Designing a minibinder against a bacterial cupin domain

The binder covers a patch of strand and loops on a bacterial cupin type-1 domain-containing protein, where aromatic side chains lie among acidic and basic ones. All structures and binding outcomes here are computed predictions, not assay results.

Target sequence: MGSTRSTYNAVLFALSLAPAVSALSMPAQAGEPDRLFFKDDGRIPNSTFPVLVYRAVPLEGKDNAAAFEKLFAANDWPPQWRAGIFDYHHYHSTAHEVLGVASGHARIILGGESGQELTVEAGDVLVLPAGTGHCRIEESDDFVVVGAYPRGQEDYDIQRANASTHDASVTRIAQVPMPEADPVTGKDGVLLKAWRIQQ

Starting binder, 81 residues: MKKLNIDVEVPDSVPKRKRRAFEREERRLNEQASEDMSDDEIRYEAKHLVAKFIYGDEELKEELEEFKEEMMEQVEEQLED

Modelled complex:
Amino acid sequence: MGSTRSTYNAVLFALSLAPAVSALSMPAQAGEPDRLFFKDDGRIPNSTFPVLVYRAVPLEGKDNAAAFEKLFAANDWPPQWRAGIFDYHHYHSTAHEVLGVASGHARIILGGESGQELTVEAGDVLVLPAGTGHCRIEESDDFVVVGAYPRGQEDYDIQRANASTHDASVTRIAQVPMPEADPVTGKDGVLLKAWRIQQ
Amino acid sequence: MKKLNIDVEVPDSVPKRKRRAFEREERRLNEQASEDMSDDEIRYEAKHLVAKFIYGDEELKEELEEFKEEMMEQVEEQLED
Repeated sequence: MGSTRSTYNAVLFALSLAPAVSALSMPAQAGEPDRLFFKDDGRIPNSTFPVLVYRAVPLEGKDNAAAFEKLFAANDWPPQWRAGIFDYHHYHSTAHEVLGVASGHARIILGGESGQELTVEAGDVLVLPAGTGHCRIEESDDFVVVGAYPRGQEDYDIQRANASTHDASVTRIAQVPMPEADPVTGKDGVLLKAWRIQQ
Repeated sequence: MKKLNIDVEVPDSVPKRKRRAFEREERRLNEQASEDMSDDEIRYEAKHLVAKFIYGDEELKEELEEFKEEMMEQVEEQLED
């Protein structure tokens, strides 16, 4: 009597392949980011969009700065510099910003002088909507950040906390285009869900 | 109030787009130094301006090192009252 092993193997292969292929074809992704909201304080506009804080983003290789540059560029946030964070409160009224911490650690304040203090370290990423106040309090000697902006927003401004320039900044912030992708999680990532809810 | 007049010659080999961006930011630094910026804030912003300017130009690295040194030297000289 003949064996029917080919039919049985085809059914098992098809069932196990469908869910496994879908799971295996998904790119590796960072964990869920924290979402932090900061209100306009009359000097620093901040944003109705949340800041996204990714912790310990999985990166390839030993060169975190190069890995962040590759990641941000692949998500259409062309990197622009490797540097630190200014130690005075500032924001950008013409661009959204991503900061990838490549090495070291720092204490920073987000959202204005009465905002929230954070410690950041290598592997962390901050996604700052236009208008978000930020300021470095202290840093390690080896603190390095990769800075990037959505394509078309690379020529960003630098604004300081100032009531007399605040309203003009709010007008510019409202006109900053929505990014097409999250700089960490891509086109179907958290940024688009988190920011579109606030529209 | 501080008066800063950084005026560094950008090498001719630098593309016009990048030269214009640097000159715009250099003017902004000079203007902001007349406000409530500390010497350390000015130094840090100057370092960032240089880092942004030289980013991605591996083929121009040696030309840009002299530029970087001149930029930071002008900053230090002008902060010494």

Each candidate makes two swaps in the running best, initially this starting binder.

1. R28K and Y55N. Binder R28, in helix 1, rests against target I158. Binder Y55, in a loop, hydrogen-bonds to target E69 and lies against P79, Q80 and W81. The predicted verdict is much weaker binding. No reliable pose emerges. Losing the aromatic ring may remove an anchor, though R28K could also contribute.

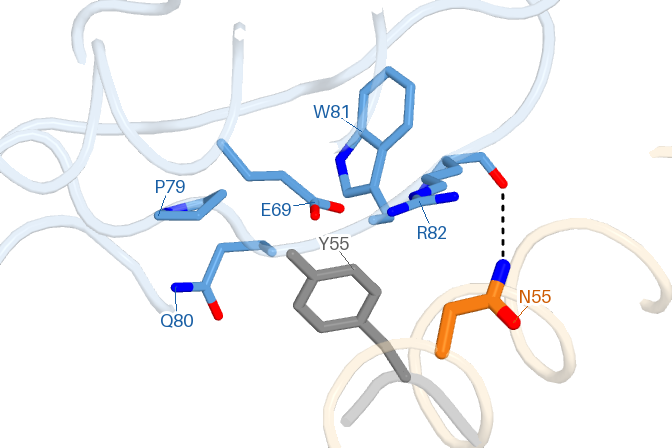
Y55N beside target E69 and P79 to R82, with the old side chain gray, the new one orange and target residues blue. These views use one predicted model apiece and draw its polar contacts as dashes; the text follows the consensus of the predictions, so the two can differ.

2. M37Q and E41F. The binder's loop residue M37 grazes target Y88 and R160. Its E41, in helix 2, touches target Y88, salt-bridges R160 and sits near the like-charged D87. This mutant's modelled binding is greatly diminished. It cannot be placed with confidence, perhaps because phenylalanine is too bulky here and cannot replace the salt bridge.

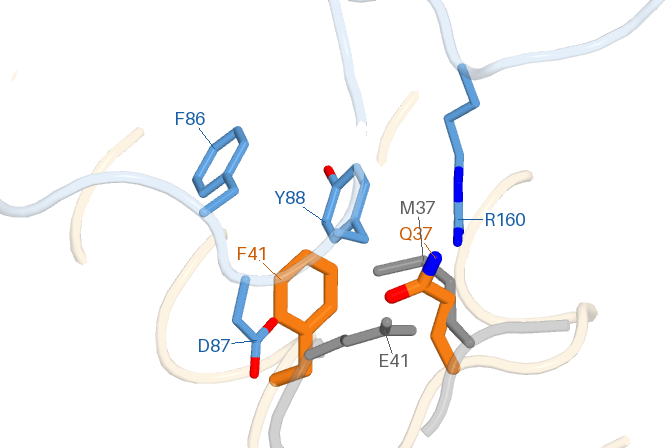
E41F and M37Q, overlaid near target F86, D87, Y88 and R160.

3. Y44W and K52H, both in helix 2. Binder Y44 lies along target G84, I85 and F86 and hydrogen-bonds to E139, while binder K52 leans on target W81 and Y156. Under these swaps, computed binding is far worse. With no dependable pose, one can only suspect that tryptophan crowds the site or histidine lacks lysine's reach.

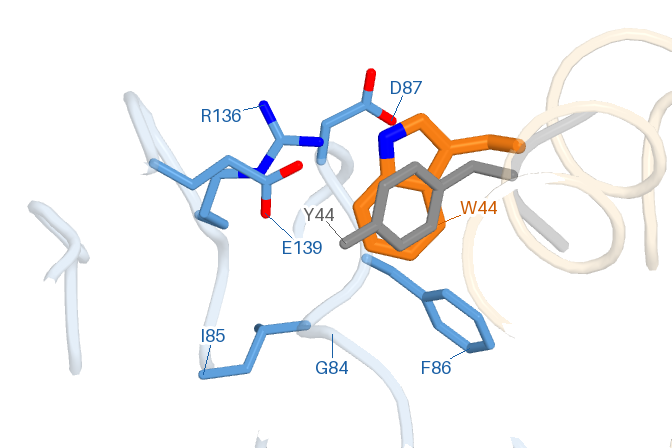
Y44W beside target G84 to D87, R136 and E139.

4. A21S and Y44N. Binder A21, in helix 1, has no lasting contact, and binder Y44 meets target G84 to F86 and E139. With these swaps, the binder is predicted to hold more tightly, and it becomes the running best. S21 brushes target D155, while N44 keeps target F86 and hydrogen-bonds to D87. Binder R28 leaves target I158, and binder E41 is no longer close to target D87. A small amide may suit this loop and ease the repulsion, but neither swap is tested alone.

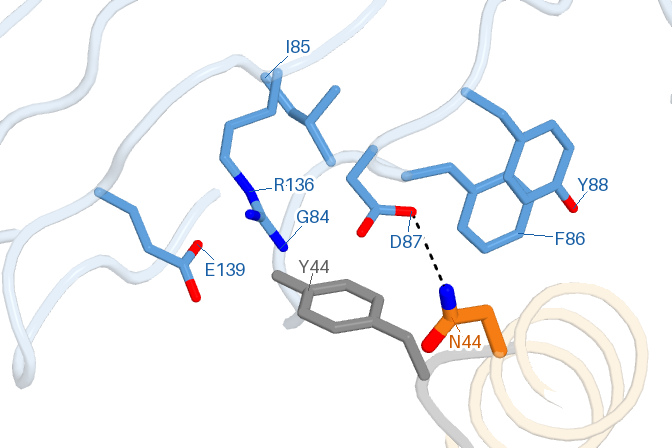
Y44N beside target F86, D87, Y88 and E139.

5. E41A and E45K. Binder E41 touches target Y88. One turn along, binder E45 sits against target F86 and Y88 and hydrogen-bonds to the latter. This variant's predicted affinity sinks far below the running best. Its placement is uncertain. Lysine cannot accept a hydrogen bond as glutamate does, and nearby target R160 may repel it.

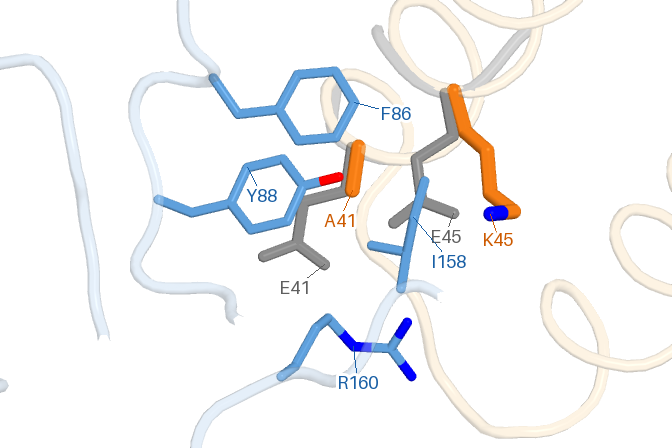
E45K and E41A, overlaid near target F86, Y88, I158 and R160.

6. Y55F and M71F. Binder Y55 covers target E69 and P79 to W81, with a hydrogen bond to E69. Binder M71, in helix 3, makes no consistent contact. The computed verdict is improved binding, so both swaps carry forward. F55 keeps the packing and adds target R82, while F71 stays off the interface. The ring seems to matter more than its hydroxyl, although an indirect effect of F71 remains possible.

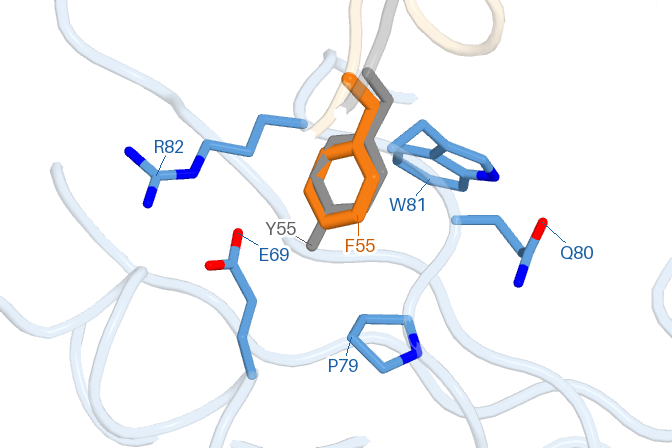
Y55F beside target E69 and P79 to R82.

7. E41R and E45M. In the running best, E41 meets target Y88 and pairs with R160, while E45 contacts target F86, Y88 and I158, hydrogen-bonding to Y88. The mutant's expected binding is sharply diminished. The binder adopts a different pose, with R41 salt-bridging target E69 near the like-charged R82, and M45 on target W81. The two glutamates probably help set the original orientation.

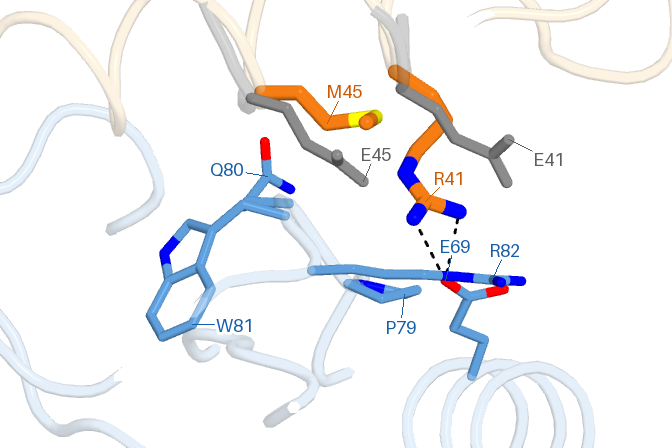
E41R and E45M, overlaid near target E69, W81 and R82.

8. M37F and E41S. Binder M37 rests on target R160, which also pairs with binder E41 beside target Y88. Under these swaps, predicted binding is worse. F37 reaches target Y88 and R160, and S41 hydrogen-bonds to target D87. Elsewhere, binder R28 trades its salt bridge to target D155 for contact with I158, binder N44 loses target F86, and binder E45 loses target I158. Those losses plausibly outweigh the gains.

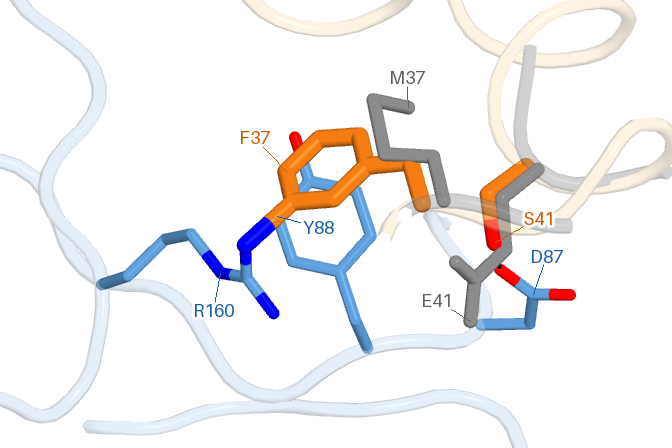
E41S and M37F, overlaid near target D87, Y88 and R160.

9. E41L and E45A. These remove the binder glutamates that together engage target F86, Y88, I158 and R160. With this pair, the binder is modelled as holding far less tightly. It sits in a different pose, with L41 against target Q80 and A45 just skimming target Q80 and W81. Nonpolar side chains apparently cannot replace the polar contacts, despite the aromatic surroundings.

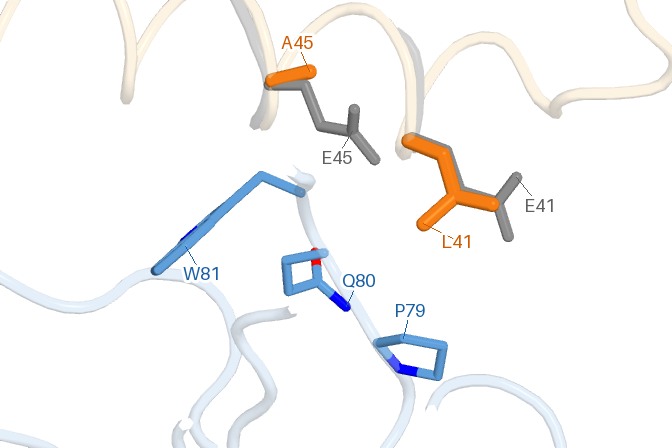
E45A and E41L, overlaid near target P79, Q80 and W81.

10. E41D and K52Y. Binder E41 contacts target Y88 and R160. Binder K52 lies along target Y156 and hydrogen-bonds to the backbone of E154. The variant's computed affinity falls far below the running best. There is no trustworthy pose to inspect. Aspartate keeps the charge but may be too short, and tyrosine may be too rigid to follow lysine's path.

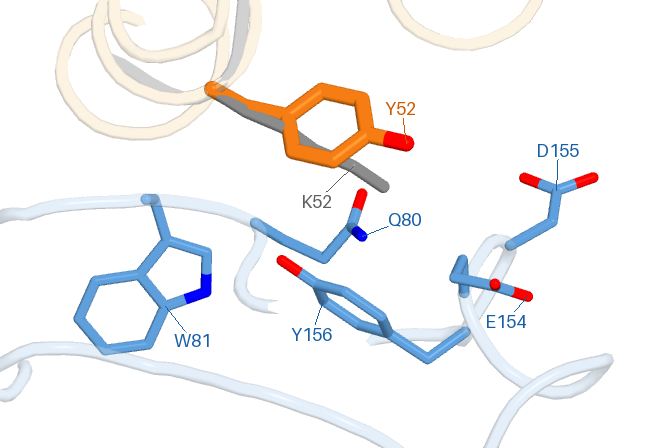
K52Y, overlaid near target Q80, W81, E154 and Y156.

11. H48I and K52L. Binder H48, in helix 2, nestles against target W81 and F86 and hydrogen-bonds to Y156, while binder K52 engages target E154 and Y156. The modelled verdict is greatly worsened binding. No clear binding mode appears. Neither new side chain can hydrogen-bond, which suggests that hydrophobic bulk alone is insufficient here.

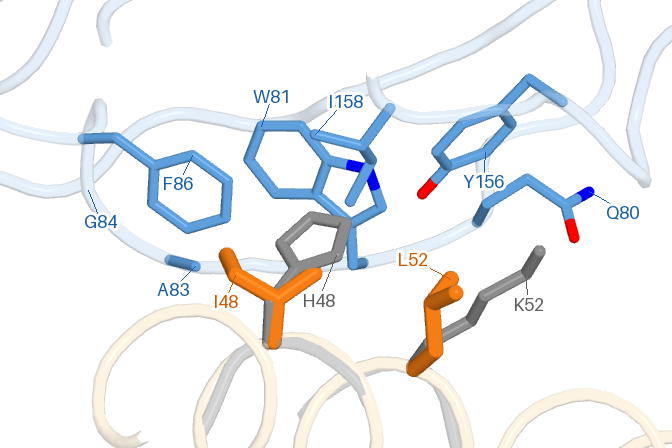
K52L and H48I, overlaid near target W81, F86 and Y156.

12. H48N and K52G. These replace the same binder pair, which spans target W81, F86, E154 and Y156. This mutant's predicted binding is severely diminished. The pose is again unresolved. Asparagine is polar but lacks histidine's ring, and glycine removes lysine's contacts and may loosen the helix, so either could be responsible.

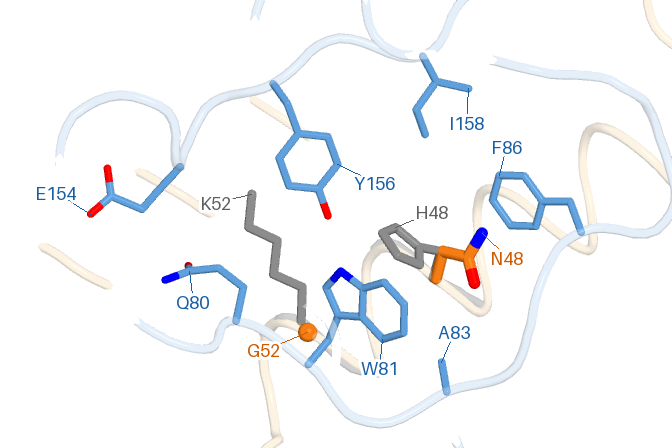
H48N and K52G, overlaid near target W81, F86, E154 and Y156.

13. M37F and A51L. Binder M37 leans on target R160, and binder A51, in helix 2, lightly brushes target W81, R82 and A83. Under these swaps, expected binding is worse. F37 still meets target R160 and L51 settles against target A83, so the contacts do not explain the decline. Both candidates with M37F lose ground, but neither isolates it.

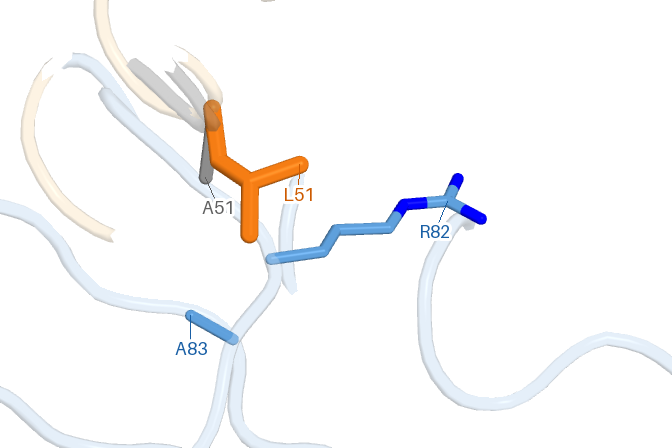
A51L beside target R82 and A83.

14. E25G and A51K. Binder E25, in helix 1, sits near target D155, another negative charge, while binder A51 skims target W81 to A83. With these swaps, the binder is predicted to bind more tightly and becomes the running best. G25 has no persistent contact, K51 only grazes target R82 and A83, and binder K52 gains target Q80. Relief of the repulsion is a plausible reason, though A51K may share the credit.

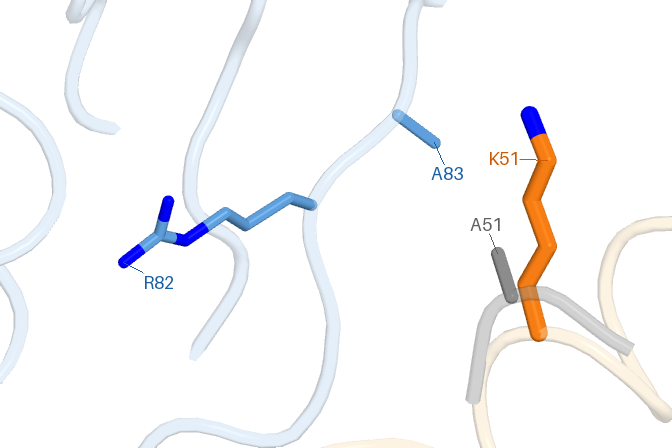
A51K beside target R82 and A83.

15. R28N and E41G. Binder R28 now salt-bridges target D155, hydrogen-bonds to the Y156 backbone and rests on D157, while binder E41 touches target Y88. This variant's modelled affinity drops far below the running best. Neither new residue keeps a contact, and the pose shifts. Binder N44 loses target Y88, and binder E45 loses target I158 and R160. The longer original side chains probably brace both helices against the target.

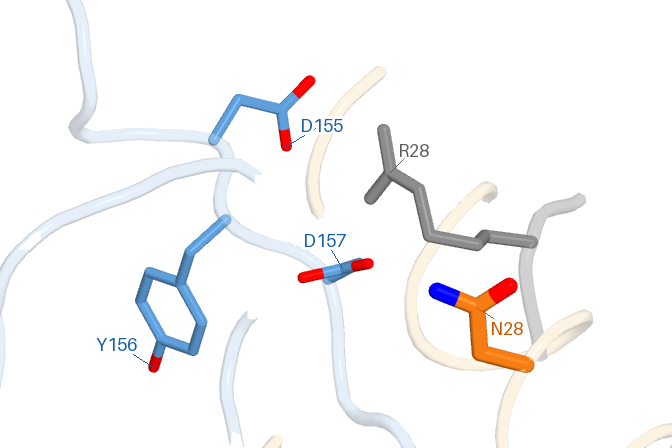
R28N beside target D155, Y156 and D157.

The overall best is candidate 14, which carries A21S, E25G, Y44N, A51K, Y55F and M71F. Its predicted binding is far better than the starting binder's, and its interface is modelled with confidence.

Final binder: MKKLNIDVEVPDSVPKRKRRSFERGERRLNEQASEDMSDDEIRNEAKHLVKKFIFGDEELKEELEEFKEEFMEQVEEQLED

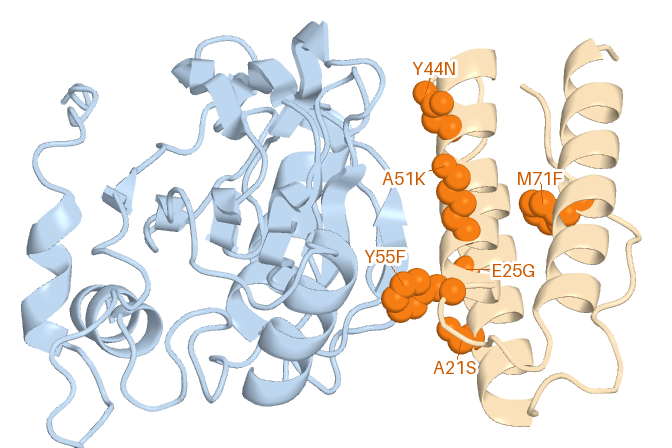
The final complex, with the target pale blue, the binder pale orange and side chains that differ from the start as orange spheres.

For this target, the predictions favor a binder whose helix 2 combines packing with polar contacts. Glutamate at 45 fits against target F86, Y88 and I158, hydrogen-bonding to Y88 and pairing with R160. Histidine at 48 meets target W81, F86 and Y156, and lysine at 52 reaches the target's E154 backbone. Glutamate at 41 and a compact asparagine at 44 support them around target Y88. On the flanks, the favored choices are arginine at 24 and 28 for target D155, methionine at 37 for target R160, and an aromatic ring at 55 over target P79 to W81.

The predictions argue against an acid at binder position 25, phenylalanine at 37, losing the ring at 55, and replacing binder R28, E41, E45, H48 or K52. Because every swap comes paired with another, each of these preferences remains an inference.